The target is a Drosophila protein containing a SKP1 component POZ domain, and the sequence used here may be just one domain of it. Its binding site is a largely hydrophobic surface formed by helices and neighbouring strands, with charged residues around the rim.

Target sequence: MNRVPLETRDGFLIRIDFALLRRSKVMQEMCQHSAGDGPQQELTVALDHDILLKILLWMEFHKDDEEPDWVKMKEEPADLERHICDWDKEFLRDKLSTVRAIMSGADYLDIPWLVKLCARKLRLRGPPELYMLALSAISPID

The starting design is a minibinder of 65 residues: QEIDWDKVREKLEKMSAPELLRAFEEAAKKINAKNSIKIAIKVLQVKLKNGDDVSEFLAAAGEAR

Co-folded model of the target and the binder:
């Protein structure tokens, strides 16, 4: 049993199979470092439980889907719309404050696909490395 | 036709883990992605509040389309 205990920012403890976290580069790196230090330790995640649960559901839905080739998309202006299914549209059909929180969480967890989907929903423009600064400039609207 | 999510939440809070999985599976068969996603999140929130493991439900929810 390779459960990973995650403590959320709002104090929930989520026990989850590590295999379900493979789309998050941050979670993979955290588990590599913990594995070298003895017993499995609780990992603190700077997300509230409701946002983390939504991200986990998104990752599991896409667990077998090929991530877009982001390098190829830069070279050939690829239509991100080819990588947005009806499920993704319904997943992001929510208050804009919730989509902002999901985007921030996806960036924190280093899930570039979800970050890009959220950025399009929020109509953010400019270089991706500045998205978090751009989010701080957007008025919180519900 | 608006779903009364407070009533759904109240019903889900009384269910066991196998009952929650069956409720989600029935919703996924009868409805589009819109309501199945909302049901899945509410089930996960109930499981988390009860201290239940979320992995098996997440895997089942991700496979249902």
């Amino acid at each position: 049993m390779n459960r990973v205990p995650l403590e959320t920012r709002d104090g929930f403890l989520i026990r989850i199979d590590f295999a379900l976290l493979r789309r998050s580069k941050v979670m993979q790196e955290m588990c590599q470092h913990s594995a070298g230090d003895g017993p499995q330790q609780e990992l603190t995640v700077a997300l509230d439980h409701d946002i983390l649960l939504k991200i986990l559901l998104w990752m599991e839905f896409h667990k077998d889907d090929e991530e877009p080739d982001w390098v190829k998309m830069k070279e050939e202006p690829a239509d991100l719309e080819r990588h947005i299914c009806d499920w993704d549209k319904e997943f992001l059909r929510d208050k804009l404050s919730t989509v902002r929180a999901i985007m921030s969480g996806a960036d924190y967890l280093d899930i570039p696909w979800l970050v890009k989907l959220c950025a399009r929903k929020l109509r953010l423009r400019g270089p991706p490395e500045l998205y978090m600064l751009a989010l701080s400039a957007i008025s919180p609207i519900d | 036709q608006e779903i009364d999510w407070d009533k759904v939440r109240e019903k889900l809070e009384k269910m066991s883990a196998p009952e929650l999985l069956r409720a989600f599976e029935e919703a996924a068969k009868k409805i589009n992605a819109k309501n199945s996603i909302k049901i899945a999140i509410k089930v996960l929130q109930v499981k988390l509040k009860n201290g239940d493991d979320v992995s098996e439900f997440l895997a089942a929810a991700g496979e249902a389309r």

It meets the target mainly through helices 3 and 4 and the adjoining loops. All structures and outcomes here come from computation, and none is a measurement. Each step makes one substitution in the running best, which is replaced only when predicted affinity rises.

Step 1 is I41H in binder helix 3, where isoleucine rests against target Lys54 and Leu57. Predicted affinity holds steady. Histidine leaves target Leu57 but lies against Asp50, Leu53 and Lys54 and hydrogen-bonds to the Asp50 backbone, so the new contacts may offset the lost one.

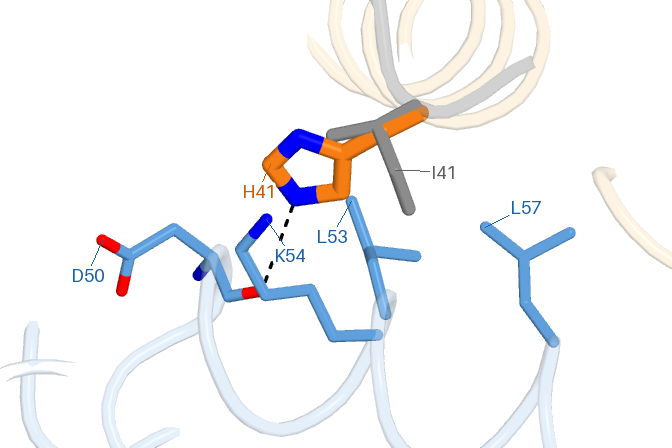
I41H beside target Asp50, Leu53, Lys54 and Leu57, with the old side chain in gray, the new one in orange and target residues in blue. In every panel, a dashed line is a polar contact in that particular model; some don't hold up in repeat predictions, and the text doesn't count them.

Step 2, Q45E, puts a negative charge one turn along the same helix, where glutamine grazes target His49, Asp50 and Leu53. There is little change in predicted affinity. Glutamate still brushes target Asp50 and Leu53, perhaps too lightly for the charge to matter.

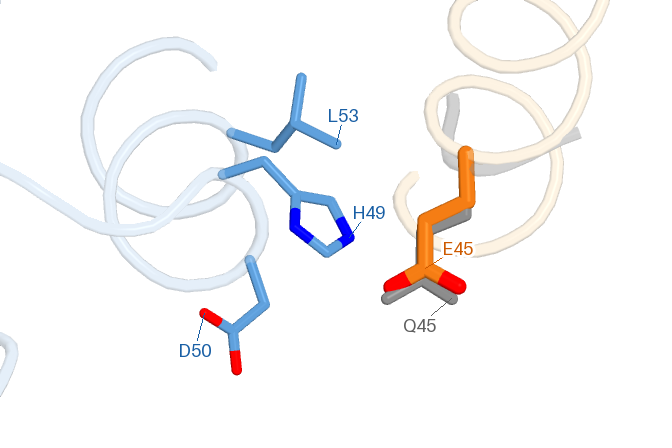
Q45E with target His49, Asp50 and Leu53.

In step 3, L44G removes a helix 3 side chain that sits against target Leu53. Predicted affinity falls sharply, and the binder can no longer be placed reliably on the target. Glycine offers no hydrophobic side chain and tends to destabilize helices, so either effect could be responsible.

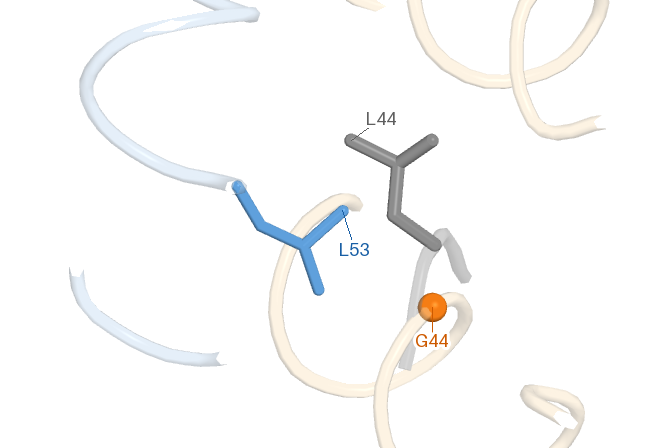
L44G next to target Leu53.

Step 4 makes R65K at the binder's C terminus, where arginine leans on target Phe61 and forms a salt bridge with target Asp65. Predicted affinity stays about level. Lysine keeps the charge but makes no lasting contact, which suggests that these terminal interactions contribute little.

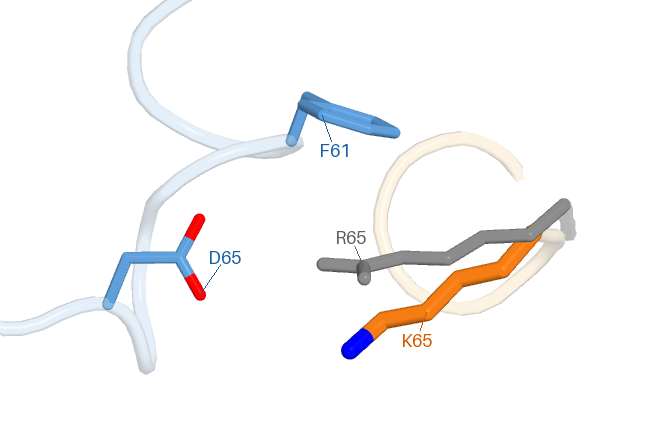
R65K with target Phe61 and Asp65.

Step 5, S55W, replaces a helix 4 serine that hydrogen-bonds to the backbone of target Asp17. The result is a large fall in predicted affinity, with no dependable binding arrangement. The lost hydrogen bond is one possible cause, and the difficulty of fitting tryptophan so near the target backbone is another.

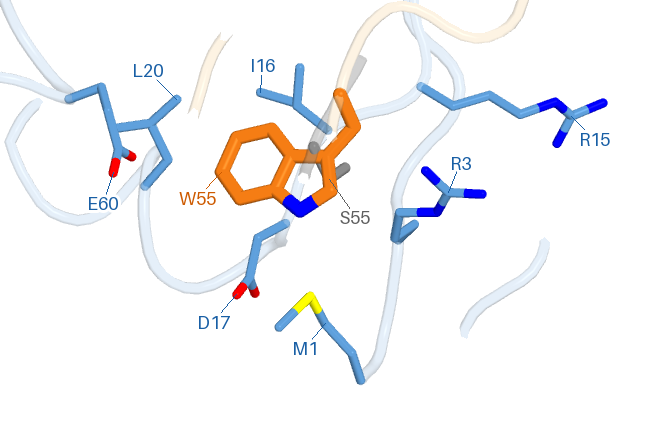
S55W among target residues including Arg3, Arg15, Ile16, Asp17 and Leu20.

Step 6 is L48Y in helix 3, where leucine nestles among target Phe12, Ile14 and His49. Predicted affinity falls steeply, and the binder's placement becomes uncertain. A longer, rigid ring tipped with a hydroxyl probably fits this patch less well than leucine does.

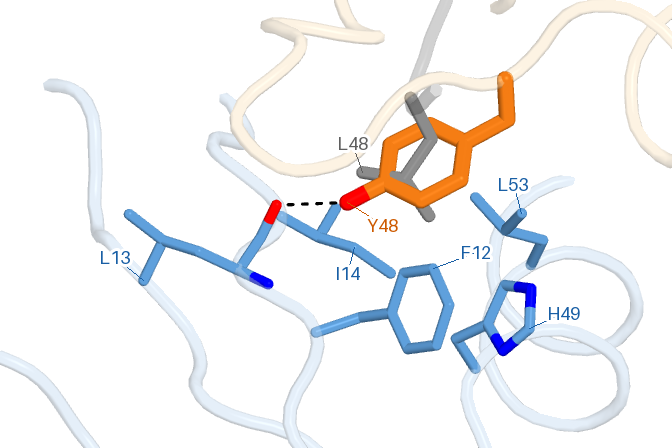
L48Y with target Phe12, Leu13, Ile14, His49 and Leu53.

Step 7, K42A, shortens a helix 3 lysine that has no persistent contact with the target. Predicted affinity rises, and the variant becomes the running best. Alanine makes no persistent contact either, so the contacts do not explain the gain. Its strong preference for helices or the removal of a positive charge might help indirectly.

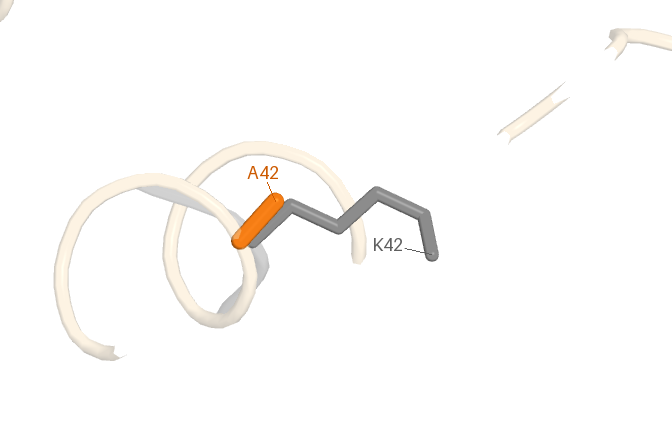
K42A, with no target residue near enough to be drawn.

With K42A carried forward, step 8 makes E63Q in helix 4, where glutamate forms a salt bridge with target Lys63. Predicted affinity is essentially unchanged. Glutamine only skims that lysine, so the bridge seems dispensable, as is common for charge pairs that compete with water.

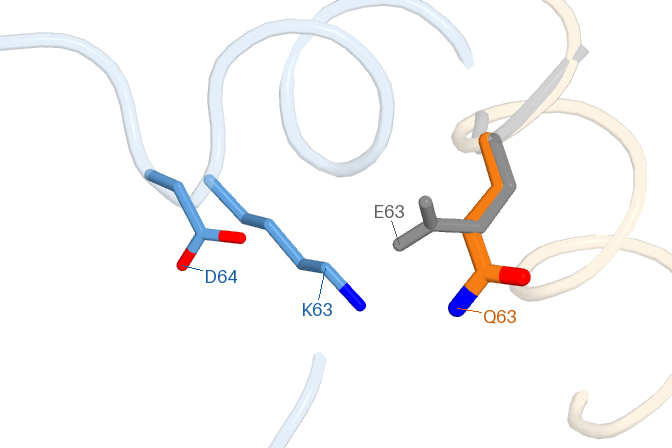
E63Q beside target Lys63 and Asp64.

Step 9 is L48K. In the running best, this leucine touches target Phe12, Ile14, His49 and Leu53. Predicted affinity falls a long way, and no trustworthy model of the complex emerges. Lysine would bring a charge into a mostly nonpolar patch. Together with the tyrosine result, this suggests that both the shape and the hydrophobicity of leucine matter.

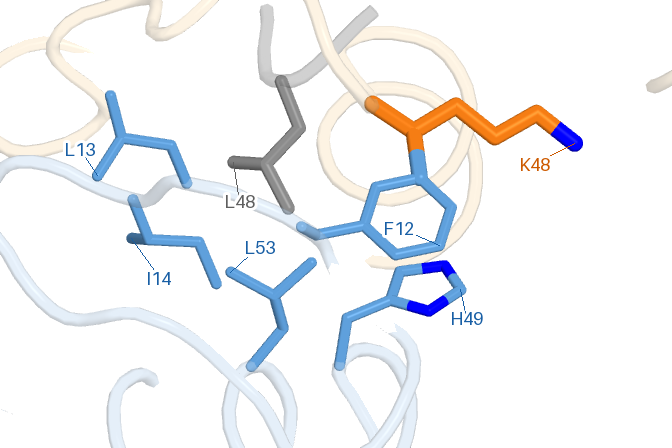
L48K with target Phe12, Leu13, Ile14, His49 and Leu53.

Step 10, I41F, places an aromatic ring where isoleucine contacts target Leu53, Lys54 and Leu57. A large fall in predicted affinity follows. Phenylalanine trades target Leu57 for Asp50, as histidine does, but without the hydrogen bond. Elsewhere, binder Leu44 loses its packing with target Leu53, as does binder Asp53 with target Arg3. Binder Lys49 reaches target Phe12, and binder Ser55 gains contact with target Arg3 and a hydrogen bond to the Arg15 backbone. The larger ring appears to shift the interface at a cost these gains cannot cover.

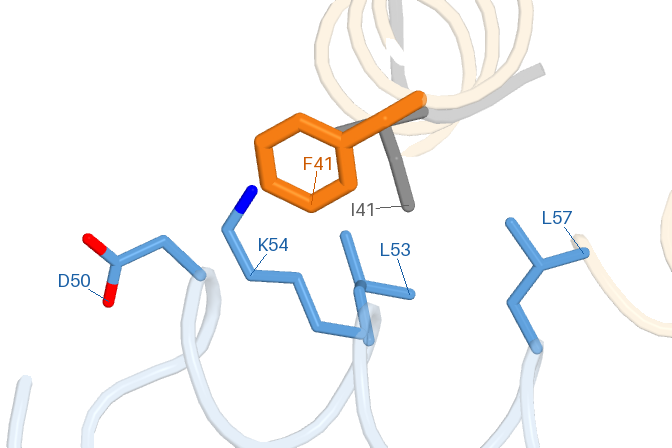
I41F with target Asp50, Leu53, Lys54 and Leu57.

In step 11, V54A trims a helix 4 valine that lies against target Ile16 and shares a backbone-to-backbone hydrogen bond with target Arg15. Predicted affinity probably falls. Alanine keeps only a faint contact with target Arg15, while binder Ser55 takes up contact with target Ile16 and a hydrogen bond to the Arg15 backbone. Valine's branched side chain may help seat the binder against this strand, with its neighbour an incomplete stand-in.

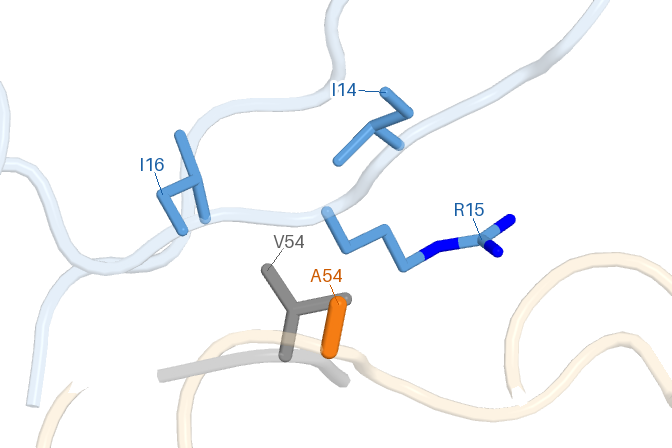
V54A alongside target Ile14, Arg15 and Ile16.

Step 12, G62I, adds a side chain in helix 4 where glycine just reaches target Glu60 and Phe61. Predicted affinity falls heavily. Isoleucine does engage target Leu57, Glu60, Phe61 and Trp87, but binder Leu58 exchanges target Leu20 for Glu60, and binder Arg65 loses a hydrogen bond to the target Phe61 backbone. The added bulk likely pushes the helix out of position, so more local contact need not mean a better fit.

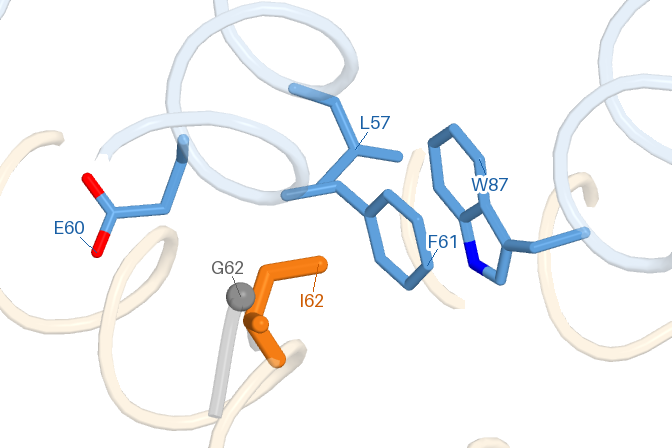
G62I with target Leu57, Glu60, Phe61 and Trp87.

Step 13 is A40Q in helix 3, where alanine lightly touches target Leu57. Here predicted affinity rises, and A40Q joins K42A in the running best. Glutamine rests more fully on target Leu57. In the nearby loop, binder Ile31 now meets target Phe61 and Trp87, and binder Asn32 hydrogen-bonds to the Trp87 backbone. The longer side chain plausibly fills spare room with its methylene groups and helps the loop settle against these aromatic residues.

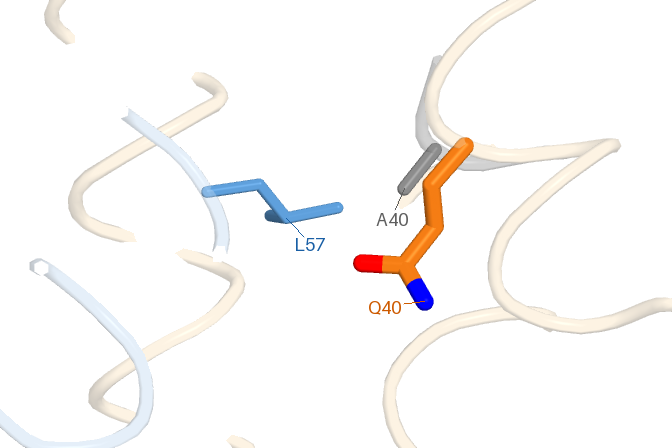
A40Q next to target Leu57.

Step 14 applies I41H to this new running best, in which isoleucine contacts target Leu53, Lys54 and Leu57. Predicted affinity falls sharply. Histidine makes the same contacts as in step 1, including the hydrogen bond to the target Asp50 backbone. However, the new contacts of binder Ile31 and Asn32 disappear, even as binder Lys34 gains target Glu90 and binder Leu44 gains target Leu57. Histidine may be incompatible with the loop arrangement that accompanies Gln40, which would explain why a once neutral substitution is now costly.

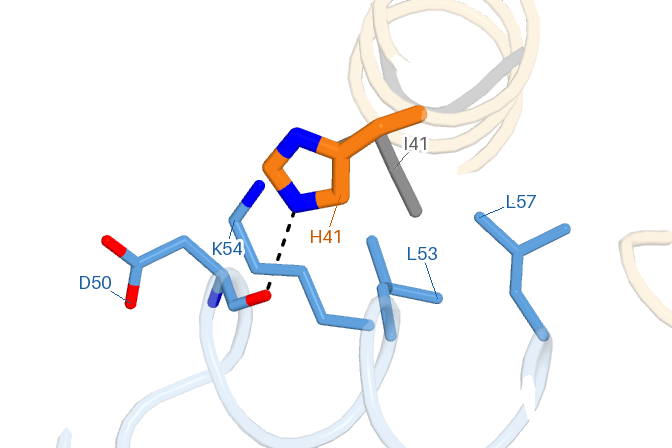
I41H in the design carrying K42A and A40Q, with target Asp50, Leu53, Lys54 and Leu57.

Step 15, S55G, removes the serine side chain at the position that hydrogen-bonds to the target Asp17 backbone. Predicted affinity hardly moves, so serine stays. Glycine makes only glancing contact with target Arg3 and Arg15, and binder Leu58 loses target Leu20. Since the hydrogen bond appears expendable, bulk becomes the likelier explanation for the tryptophan result in step 5.

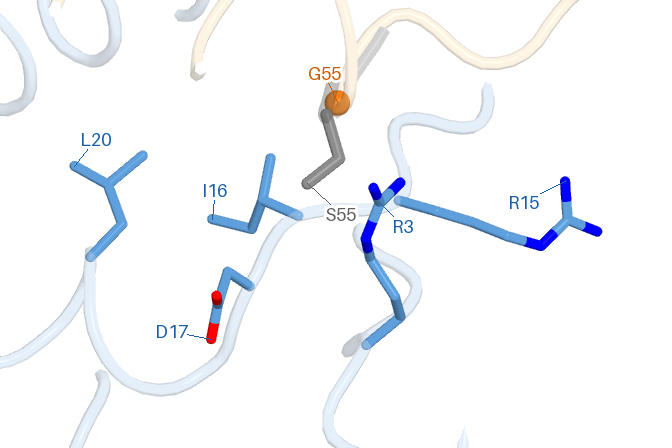
S55G with target Arg3, Arg15, Ile16, Asp17 and Leu20.

Step 16 makes A61D in helix 4, where alanine grazes target Leu57. Predicted affinity falls by a wide margin, leaving no reliable placement of the binder. Aspartate would probably have to shed water beside a hydrophobic residue, and it also supports a helix less well than alanine.

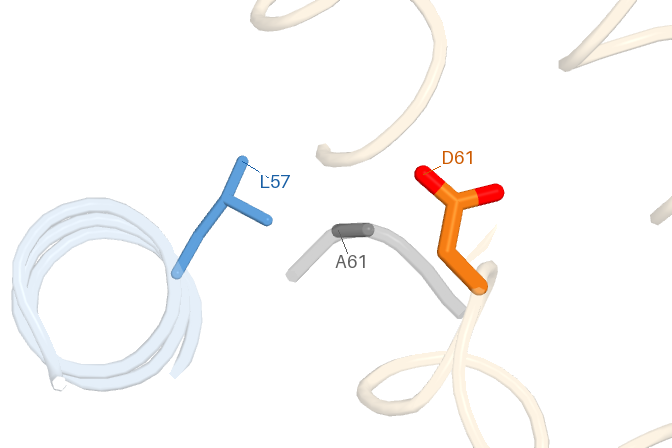
A61D laid onto the earlier design's pose, beside target Leu57.

The best design overall carries K42A and A40Q, and its predicted affinity is far above that of the start: QEIDWDKVREKLEKMSAPELLRAFEEAAKKINAKNSIKIQIAVLQVKLKNGDDVSEFLAAAGEAR

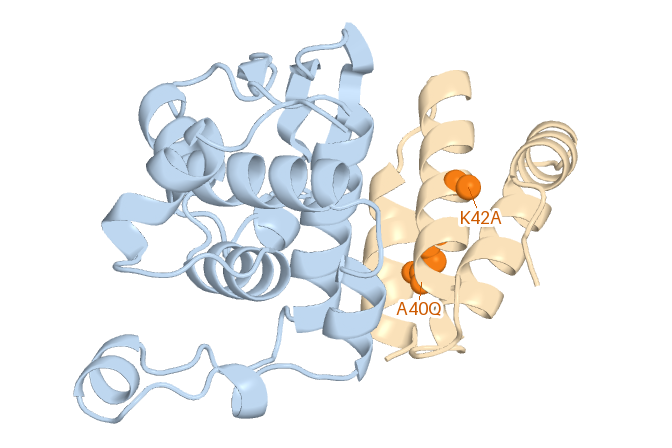
The whole final complex, with the target in pale blue, the binder in pale orange and the side chains that differ from the start as orange spheres.

In the confidently modelled final complex, helix 3 carries much of the interface. Binder Ile37 sits on target Trp87, Glu90 and Phe91, binder Gln40, Ile41 and Leu44 together cover target Leu53, Lys54 and Leu57, and binder Leu48 meets target Phe12, Ile14 and His49. From helix 4, binder Leu58 contacts target Leu20, Leu56 and Leu57, while binder Ile31 and Asn32 bring the loop against target Trp87. The roles of binder Ile31, Asn32, Ile37 and Leu58 rest on modelled contacts alone, since no step substitutes them.

The predictions favor a binder that keeps aliphatic side chains on this hydrophobic surface: isoleucine at 41, leucine at 44 and 48, and probably valine at 54. They also favor glutamine over alanine at 40, alanine over lysine at 42, and small residues at 55, 61 and 62. The salt bridges from binder positions 63 and 65 appear optional, and position 45 accepts glutamine or glutamate. What they disfavor is glycine at 44, tyrosine at 48, bulk at 55 or 62, and charge against the hydrophobic surface, as with lysine at 48 or aspartate at 61. They also weigh against rings at 41, where even histidine, tolerated in the starting design, lowers predicted affinity sharply in the improved one.